Mutations in an antibody Fv modelled against a phage baseplate plug protein

A tyrosine on a strand of the target, a phage baseplate plug family protein from Enterobacterales, marked a site where valine and isoleucine side chains lay beside polar loops. All structures and outcomes were computed, so each change in binding was a prediction and not a measurement.

Target sequence: MTSSVSRLPLTTENQEFDSSISGVTYKFRLLWRGEFWTLDMMDSSGDAIINGIPLVTGVDLLGQYAHLSLGFSLYVINSTGDDDPTDTTLGVTSNLYIVTE

Starting Fv: VH: EVQLVQSGAEVKKPGASVKVSCEASGYSLNDYPINWVRQATGQGPEWMGWMFAALGRTGYAQKFQGRVTLTGDTSISTAYMELSSLRSEDTAVYYCAREEVDPETGNFEYFDLWGRGTLVTVSS VL: DIVMTQSPSILSASVGDRVTITCRASQTISTDLAWYQQKPAEAPKLLIYKASTLQSGVPSRFSGSGSGTEFTLTISSLQPDDFGIYYCQQYYTNTRNFGQGTKVEIK

The two are predicted to dock like this:
């Protein structure tokens, strides 16, 4: 069995995009809240699945949502340390990864 | 400048283990997976597995499952491949290779950077 | 696992010749194919990715084409530095299968 990892191509600006994960299309929205980023995850119709997930480095952002059986994990990794992403580091030194099993 | 530096050649007896190191220089091991590929004389390359040290994730080719262990130490920017229960058919050059990311899709794809290889000879 | 089959196994050619190497996948891999060159006692070197895109620093005499299951590497005018072994590799799946190789040798 082999894990799959991909990196979401993020920028340092508020953004919204679609991503296909294991054949399922999701809509993601990244919003800078002045001190931290949040992630919203929606289905292909735009209906909310999870809103307001804070981007925190080094943990599965979906860890509390195992009951949704999404089939993937989300991690923020900072290549230069353990700080959370800022409005100058998201998509630069702090990257968001999708991990599927 | 940007390179993968592998440990030196090894000579082993059947039944032993070998641990090959691969140091990433000029880039962060936290940003890219490392793959391990071996090549016996006169044969094509054979993929063994991959490891993404920053995420603690690994994947192994079915042929090597249970005999190979891939690890990494990001503090010294070094990946390791350990192959146990060695046999004569494990005699090969072992390469580490970096997997490049497609900036548009985010997928990790082809091997753009290779180490020079580590010869492991298993003989009785 | 996806079986990658290269042809020919050995290709004898002279400097200046046009050389064509074929790689066939046992199932569709879209355009997720790379070509590597390996010289004696060296690691493989990436030449082409996404079936047809040249890696930076690779001479323009190299070109690739194909999609799905059939792929071709072409060297338009063989140079002395081009003798060696060429491998295709699929990266459509995580198993990263390589072809058996095509040796290009001097006639």
């Amino acid at each position: 069995m082999t894990s799959s990892v991909s990196r979401l191509p993020l920028t340092t600006e508020n953004q919204e995009f679609d991503s296909s994960i294991s054949g399922v299309t999701y809509k993601f929205r990244l919003l800078w809240r002045g001190e931290f980023w949040t992630l919203d995850m929606m289905d292909s119709s735009g209906d909310a699945i999870i809103n307001g997930i804070p981007l925190v480095t080094g943990v599965d952002l979906l860890g509390q949502y195992a009951h949704l059986s999404l089939g993937f994990s989300l991690y923020v990794i900072n290549s230069t340390g353990d700080d959370d992403p800022t409005d100058t580091t998201l998509g630069v030194t702090s990257n968001l990864y999708i991990v599927t099993e | 400048e940007v390179q993968l530096v592998q440990s030196g050649a090894e000579v082993k007896k059947p039944g032993a283990s070998v641990k090959v190191s691969c140091e990433a220089s000029g880039y962060s091991l936290n940003d890219y997976p490392i793959n391990w590929v071996r090549q016996a004389t006169g044969q094509g390359p054979e993929w063994m597995g991959w490891m993404f040290a920053a995420l603690g994730r690994t994947g192994y080719a079915q042929k090597f499952q249970g005999r190979v262990t891939l690890t990494g130490d990001t503090s010294i920017s070094t990946a390791y491949m350990e192959l146990s229960s060695l046999r004569s058919e494990d005699t090969a050059v072992y390469y580490c290779a970096r997997e490049e990311v497609d900036p548009e899709t985010g997928n990790f794809e082809y091997f753009d950077l290779w180490g020079r290889g580590t010869l492991v000879t298993v003989s009785s | 696992d996806i079986v990658m089959t290269q042809s020919p196994s050995i290709l004898s050619a002279s400097v200046g010749d046009r050389v064509t190497i074929t790689c066939r996948a046992s199932q569709t891999i879209s355009t997720d194919l790379a070509w590597y060159q390996q010289k004696p006692a060296e690691a493989p070197k990436l030449l082409i990715y996404k079936a047809s895109t040249l890696q930076s620093g690779v001479p323009s005499r190299f070109s690739g084409s194909g999609s799905g299951t059939e792929f071709t590497l072409t060297i338009s005018s063989l140079q002395p530095d081009d003798f060696g072994i060429y491998y295709c590799q699929q990266y459509y799946t995580n198993t990263r299968n390589f072809g058996q190789g095509t040796k290009v040798e001097i006639k």

Numbering ran sequentially along each chain, without an antibody scheme. Binder residues were labelled heavy or light; unlabelled residues, such as that tyrosine, Y97, belonged to the target. Each mutant was made from and compared with the template, the best design up to that point.

The pair heavy V101I and F108M was strongly disfavored by the calculation. In CDR-H3, heavy V101 had rested against R7, and heavy F108 against V5, S6, R7 and Y97. The mutant could not be placed reliably on the target. Flexible methionine may have replaced the flat ring poorly, although neither mutation was tested alone.

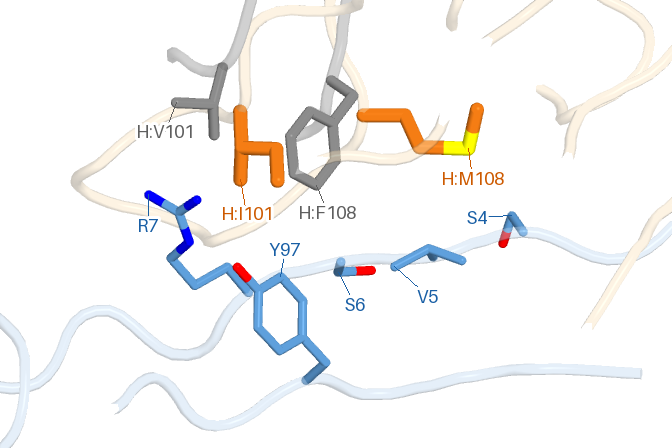
Heavy V101I and F108M with target S4, V5, S6, R7 and Y97 (old side chains gray, new ones orange, target residues blue). Only one of the repeated predictions is pictured each time, with dashes for its possible hydrogen bonds; the text follows the consensus of the predictions, so the two can differ.

With heavy F52D and light N94T, the Fv was predicted to bind far worse. Heavy F52 in CDR-H2 had covered V5 and Y97, while light N94 in CDR-L3 had met T2. No dependable complex emerged. Burying a carboxylate against nonpolar groups is costly, a plausible cause that could not be separated from the light-chain change.

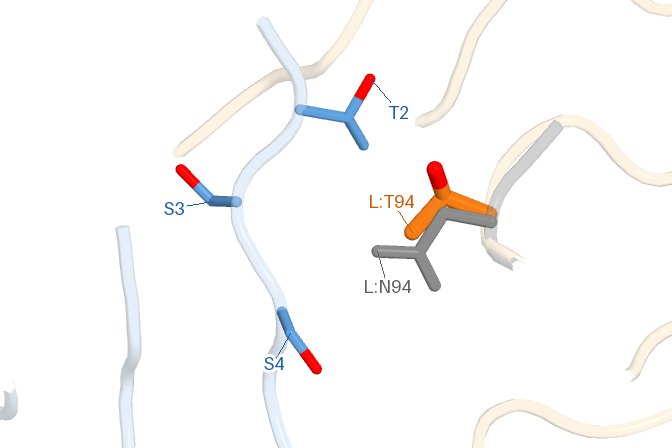
Light N94T, overlaid on the template's pose, with target T2, S3 and S4.

Heavy S28D, in CDR-H1, was computed to be unfavorable. Serine and aspartate both only grazed S79, so the contacts did not explain the cost.

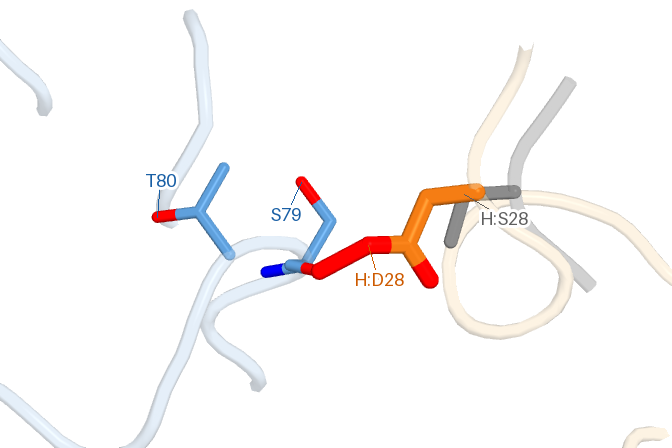
Heavy S28D beside target S79 and T80.

Heavy E99N was predicted to be harmless but offered no gain, and it was not kept. Neither the charged nor the neutral side chain at this CDR-H3 position engaged the target consistently.

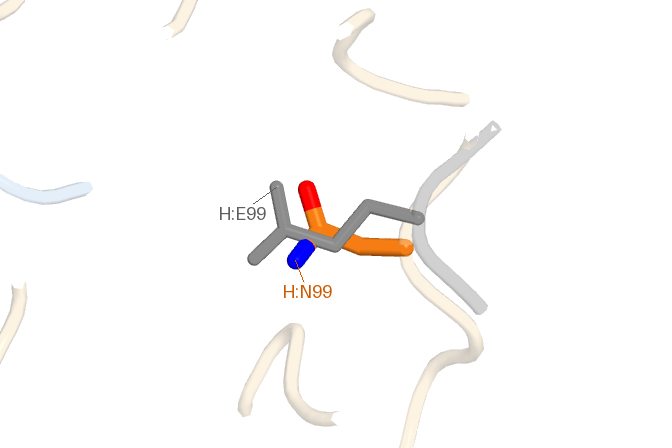
Heavy E99N, with no target residue close enough to draw.

Heavy L55N made the Fv much less likely to bind, by the model. This CDR-H2 leucine had nestled among V5, Y75, I77 and Y97, and the mutant had no well-defined binding position. Asparagine is similar in size but polar, suggesting that the patch needed a hydrophobic partner.

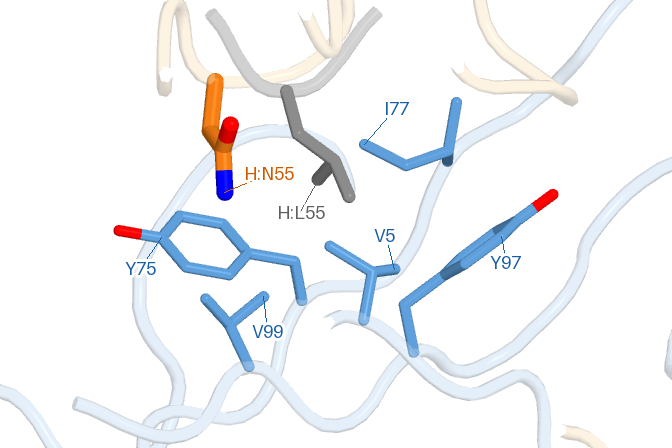
Heavy L55N among target V5, Y75, I77, Y97 and V99.

Combining heavy G106L and F108I was predicted to be very harmful. Heavy G106 had formed a main-chain hydrogen bond with the R7 backbone, beside the ring of heavy F108. The mutant's placement was uncertain. Leucine may have distorted a loop shape suited to glycine, or branched isoleucine may have covered V5 and Y97 poorly.

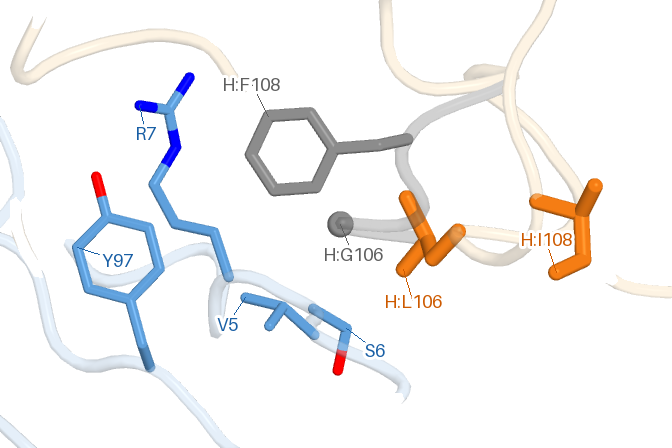
Heavy G106L and F108I, overlaid on the template's pose, with target V5, S6, R7 and Y97.

Light T93D was favored by the calculation, and this mutant became the template. Neither residue at this CDR-L3 position made lasting contact with the target. Elsewhere, heavy D31 gained a hydrogen bond to S79, so the benefit may have been indirect, by a route the contacts did not reveal.

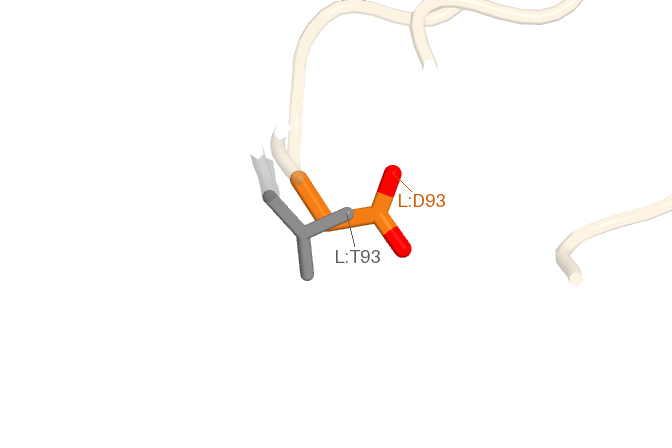
Light T93D, with no target residue near enough to show.

The mutant carrying heavy N30G and light N94H was predicted to bind worse. Heavy N30 had brushed I77, N78, S79 and Y97, whereas glycine only skimmed Y97. Light H94 sat more firmly against T2 and heavy W50 reached S4, but heavy S28 and D31 lost their hydrogen bonds to S79, and heavy L55 left V5. A looser CDR-H1 may have outweighed the added packing.

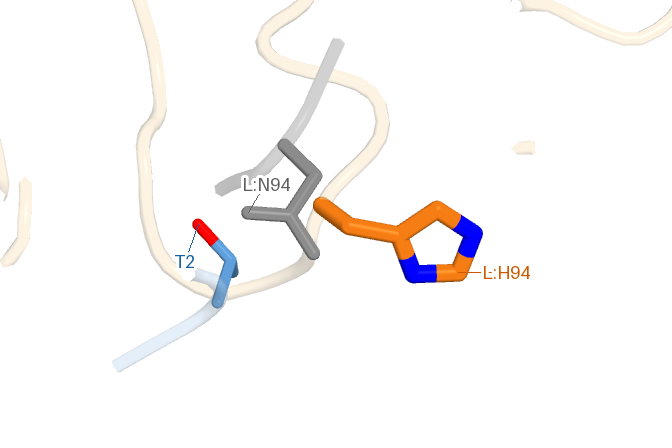
Light N94H beside target T2.

Heavy D31S with F108P was computed to be highly unfavorable. Heavy D31 had hydrogen-bonded to S79 and, through its backbone, to R7, while heavy F108 had spanned V5, S6, R7 and Y97. The calculation found no convincing arrangement for the mutant. Serine's shorter reach, the missing ring or proline's backbone constraint could each have contributed.

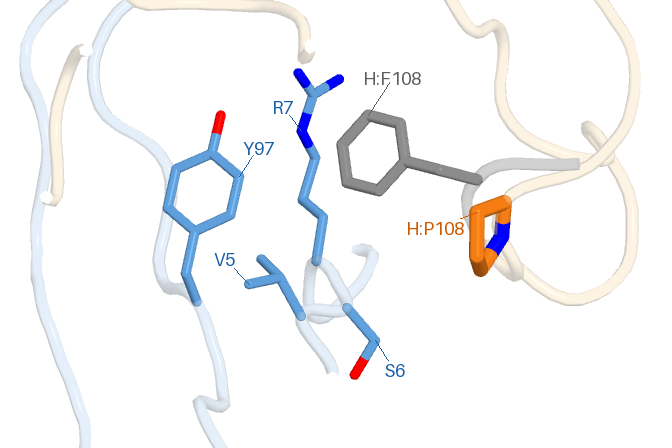
Heavy F108P, overlaid on the template's pose, with target V5, S6, R7 and Y97.

Together, heavy P33H and A53V were strongly favored by the calculation, and both were carried forward. Neither original residue had held a steady contact. Heavy H33 in CDR-H1 now lay against V5 and hydrogen-bonded to its backbone, while heavy V53 in CDR-H2 stayed out of contact. Heavy N30 gained a hydrogen bond to the N78 backbone, and heavy D31 and W50 added packing against S79 and S4 respectively, although heavy L55 lost V5 and Y97. Histidine's polar ring seemed well suited to a strand offering both a nonpolar side chain and backbone groups, but its share of the gain was not isolated.

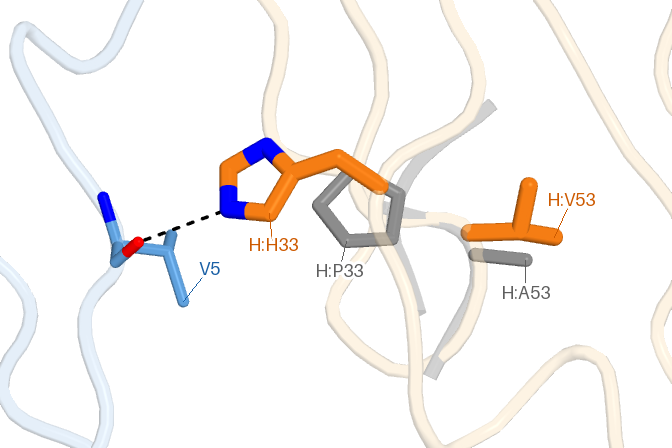
Heavy P33H and A53V with target V5.

Heavy W50K was predicted to be helpful and joined the template. The CDR-H2 tryptophan had lain across S3, S4 and V5, whereas lysine made no persistent contact. Light N94 now pressed against T2 and hydrogen-bonded to the S3 backbone, and heavy L55 regained Y97, although heavy H33 lost its hydrogen bond. Removing the bulky ring may have let the target's N-terminal segment settle against the light chain.

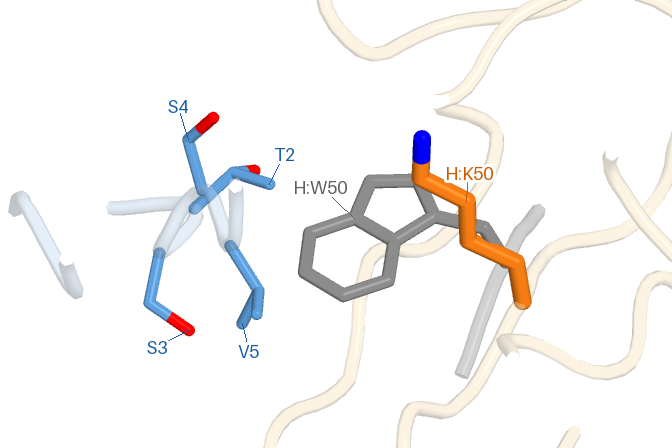
Heavy W50K with target T2, S3, S4 and V5.

Heavy D31E plus F52I left the Fv far less likely to bind, by the model. Heavy D31 had engaged R7 and S79, and heavy F52 had contacted V5 and Y97. No trustworthy geometry was obtained for the mutant. The longer acid may have misplaced a hydrogen bond, or isoleucine may have fitted the ring's space badly.

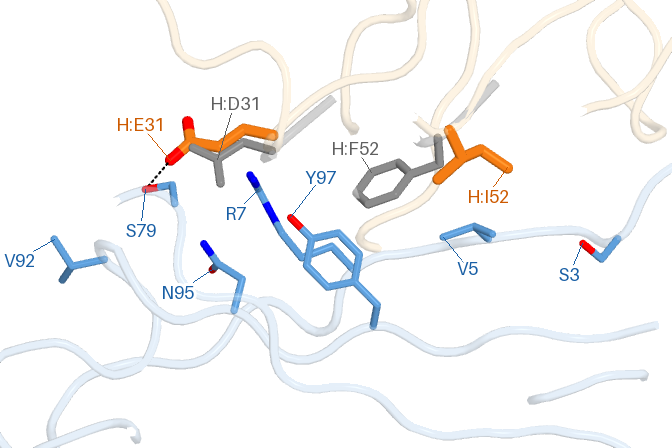
Heavy D31E and F52I with target residues including V5, R7, S79 and Y97.

The calculation disfavored heavy S28T. Threonine still lay against S79 but lacked serine's hydrogen bond to its backbone. Heavy N30 and D31 also lost hydrogen bonds to S79, with the latter bonding to Y97 instead. The added methyl group perhaps disturbed the wider CDR-H1 network.

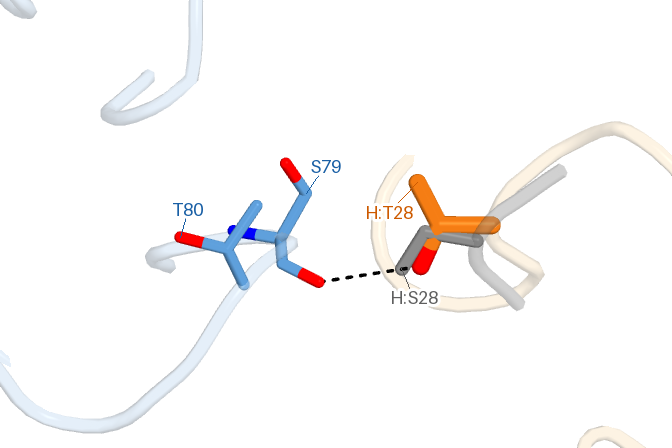
Heavy S28T beside target S79 and T80.

Heavy S28H left predicted binding about the same and was not adopted. Histidine also gave up the backbone hydrogen bond, but it contacted both S79 and T80 and spared the neighboring bonds, which may have made the loss tolerable. Elsewhere, heavy L55 gained V5 and light N94 lost T2.

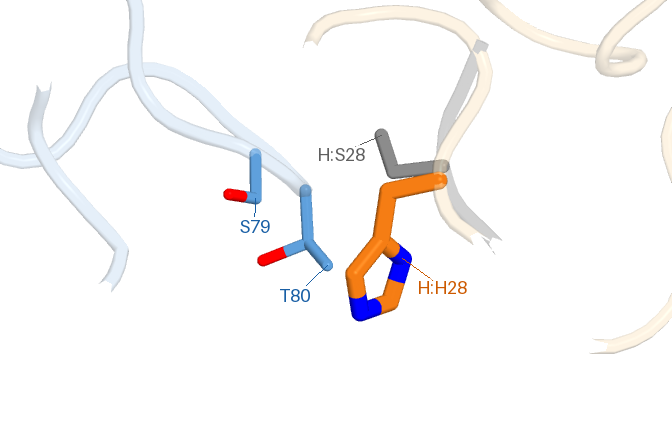
Heavy S28H beside target S79 and T80.

An Fv bearing heavy S28K and F52W was predicted to bind much worse. Lysine reached S79 and T80 without serine's hydrogen bond, while tryptophan kept V5 and Y97 and added I77. Heavy N30 and N107 gained contacts, but heavy L55 lost Y97, heavy R57 lost V5 and heavy F108 lost S6. The larger ring may have displaced its neighbors, though the lysine could also have contributed.

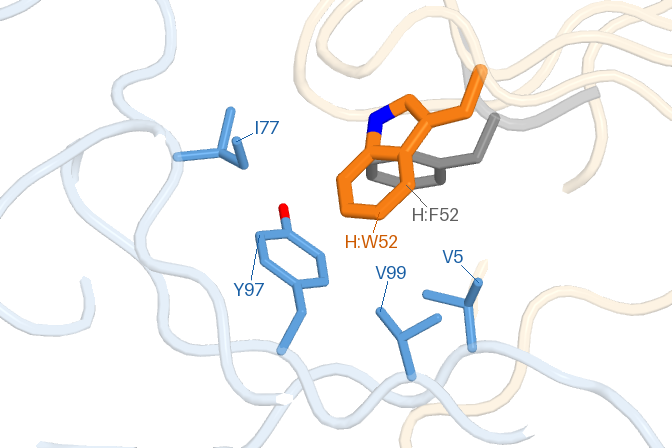
Heavy F52W with target V5, I77, Y97 and V99.

Heavy F52L with A54P was computed to be unfavorable. Leucine retained V5 and Y97, and proline, like alanine, met I77. Heavy R57 and T58 even gained hydrogen bonds, to Y75 and the S3 backbone respectively. The contacts therefore left the decline unexplained; lost aromatic surface or a constrained CDR-H2 were possible causes.

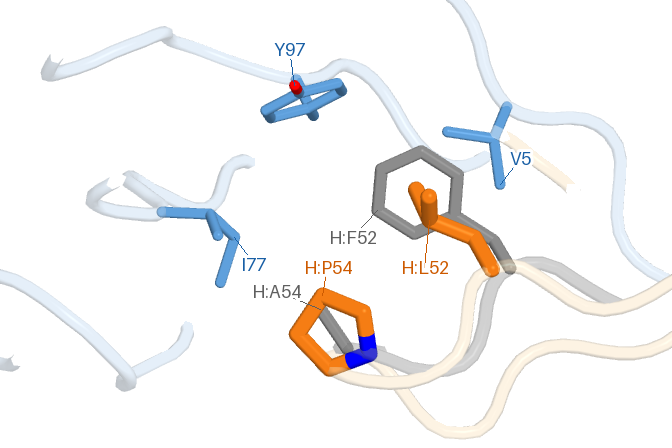
Heavy F52L and A54P with target V5, I77 and Y97.

The best design overall carried light T93D and heavy P33H, A53V and W50K. It was predicted to bind far better than the starting Fv, with a confidently modelled interface.

Final Fv: VH: EVQLVQSGAEVKKPGASVKVSCEASGYSLNDYHINWVRQATGQGPEWMGKMFVALGRTGYAQKFQGRVTLTGDTSISTAYMELSSLRSEDTAVYYCAREEVDPETGNFEYFDLWGRGTLVTVSS VL: DIVMTQSPSILSASVGDRVTITCRASQTISTDLAWYQQKPAEAPKLLIYKASTLQSGVPSRFSGSGSGTEFTLTISSLQPDDFGIYYCQQYYDNTRNFGQGTKVEIK

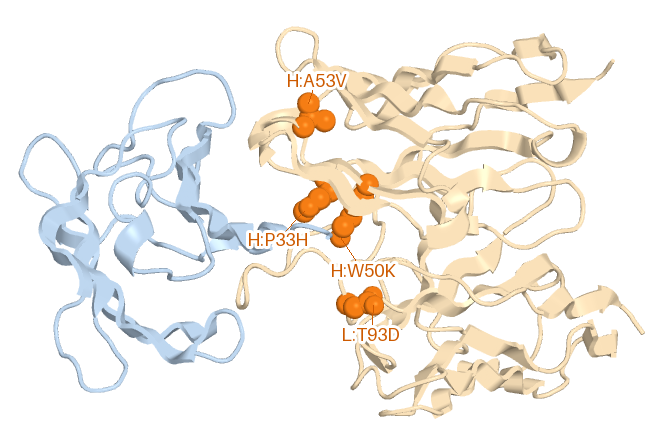
The final complex, with the target pale blue, the binder pale orange and side chains that differ from the start as orange spheres.

Overall, the predictions favored a hydrophobic center, with phenylalanines at heavy 52 and 108 over V5 and Y97, and leucine at heavy 55 against Y75, I77 and Y97. Of these, only the leucine was tested alone. Around that center, the preferred design held S79 through the small polar heavy S28, N30 and D31, bonded to the R7 backbone through heavy G106, and paired positive heavy R57 with E101. The calculation also favored histidine at heavy 33 against V5, together with valine at heavy 53; lysine over tryptophan at heavy 50, with light N94 engaging the target's N-terminal segment; and aspartate at light 93. It disfavored polar asparagine at heavy 55, aspartate or threonine at heavy 28, and every combination that replaced either central phenylalanine, even with another hydrophobic residue.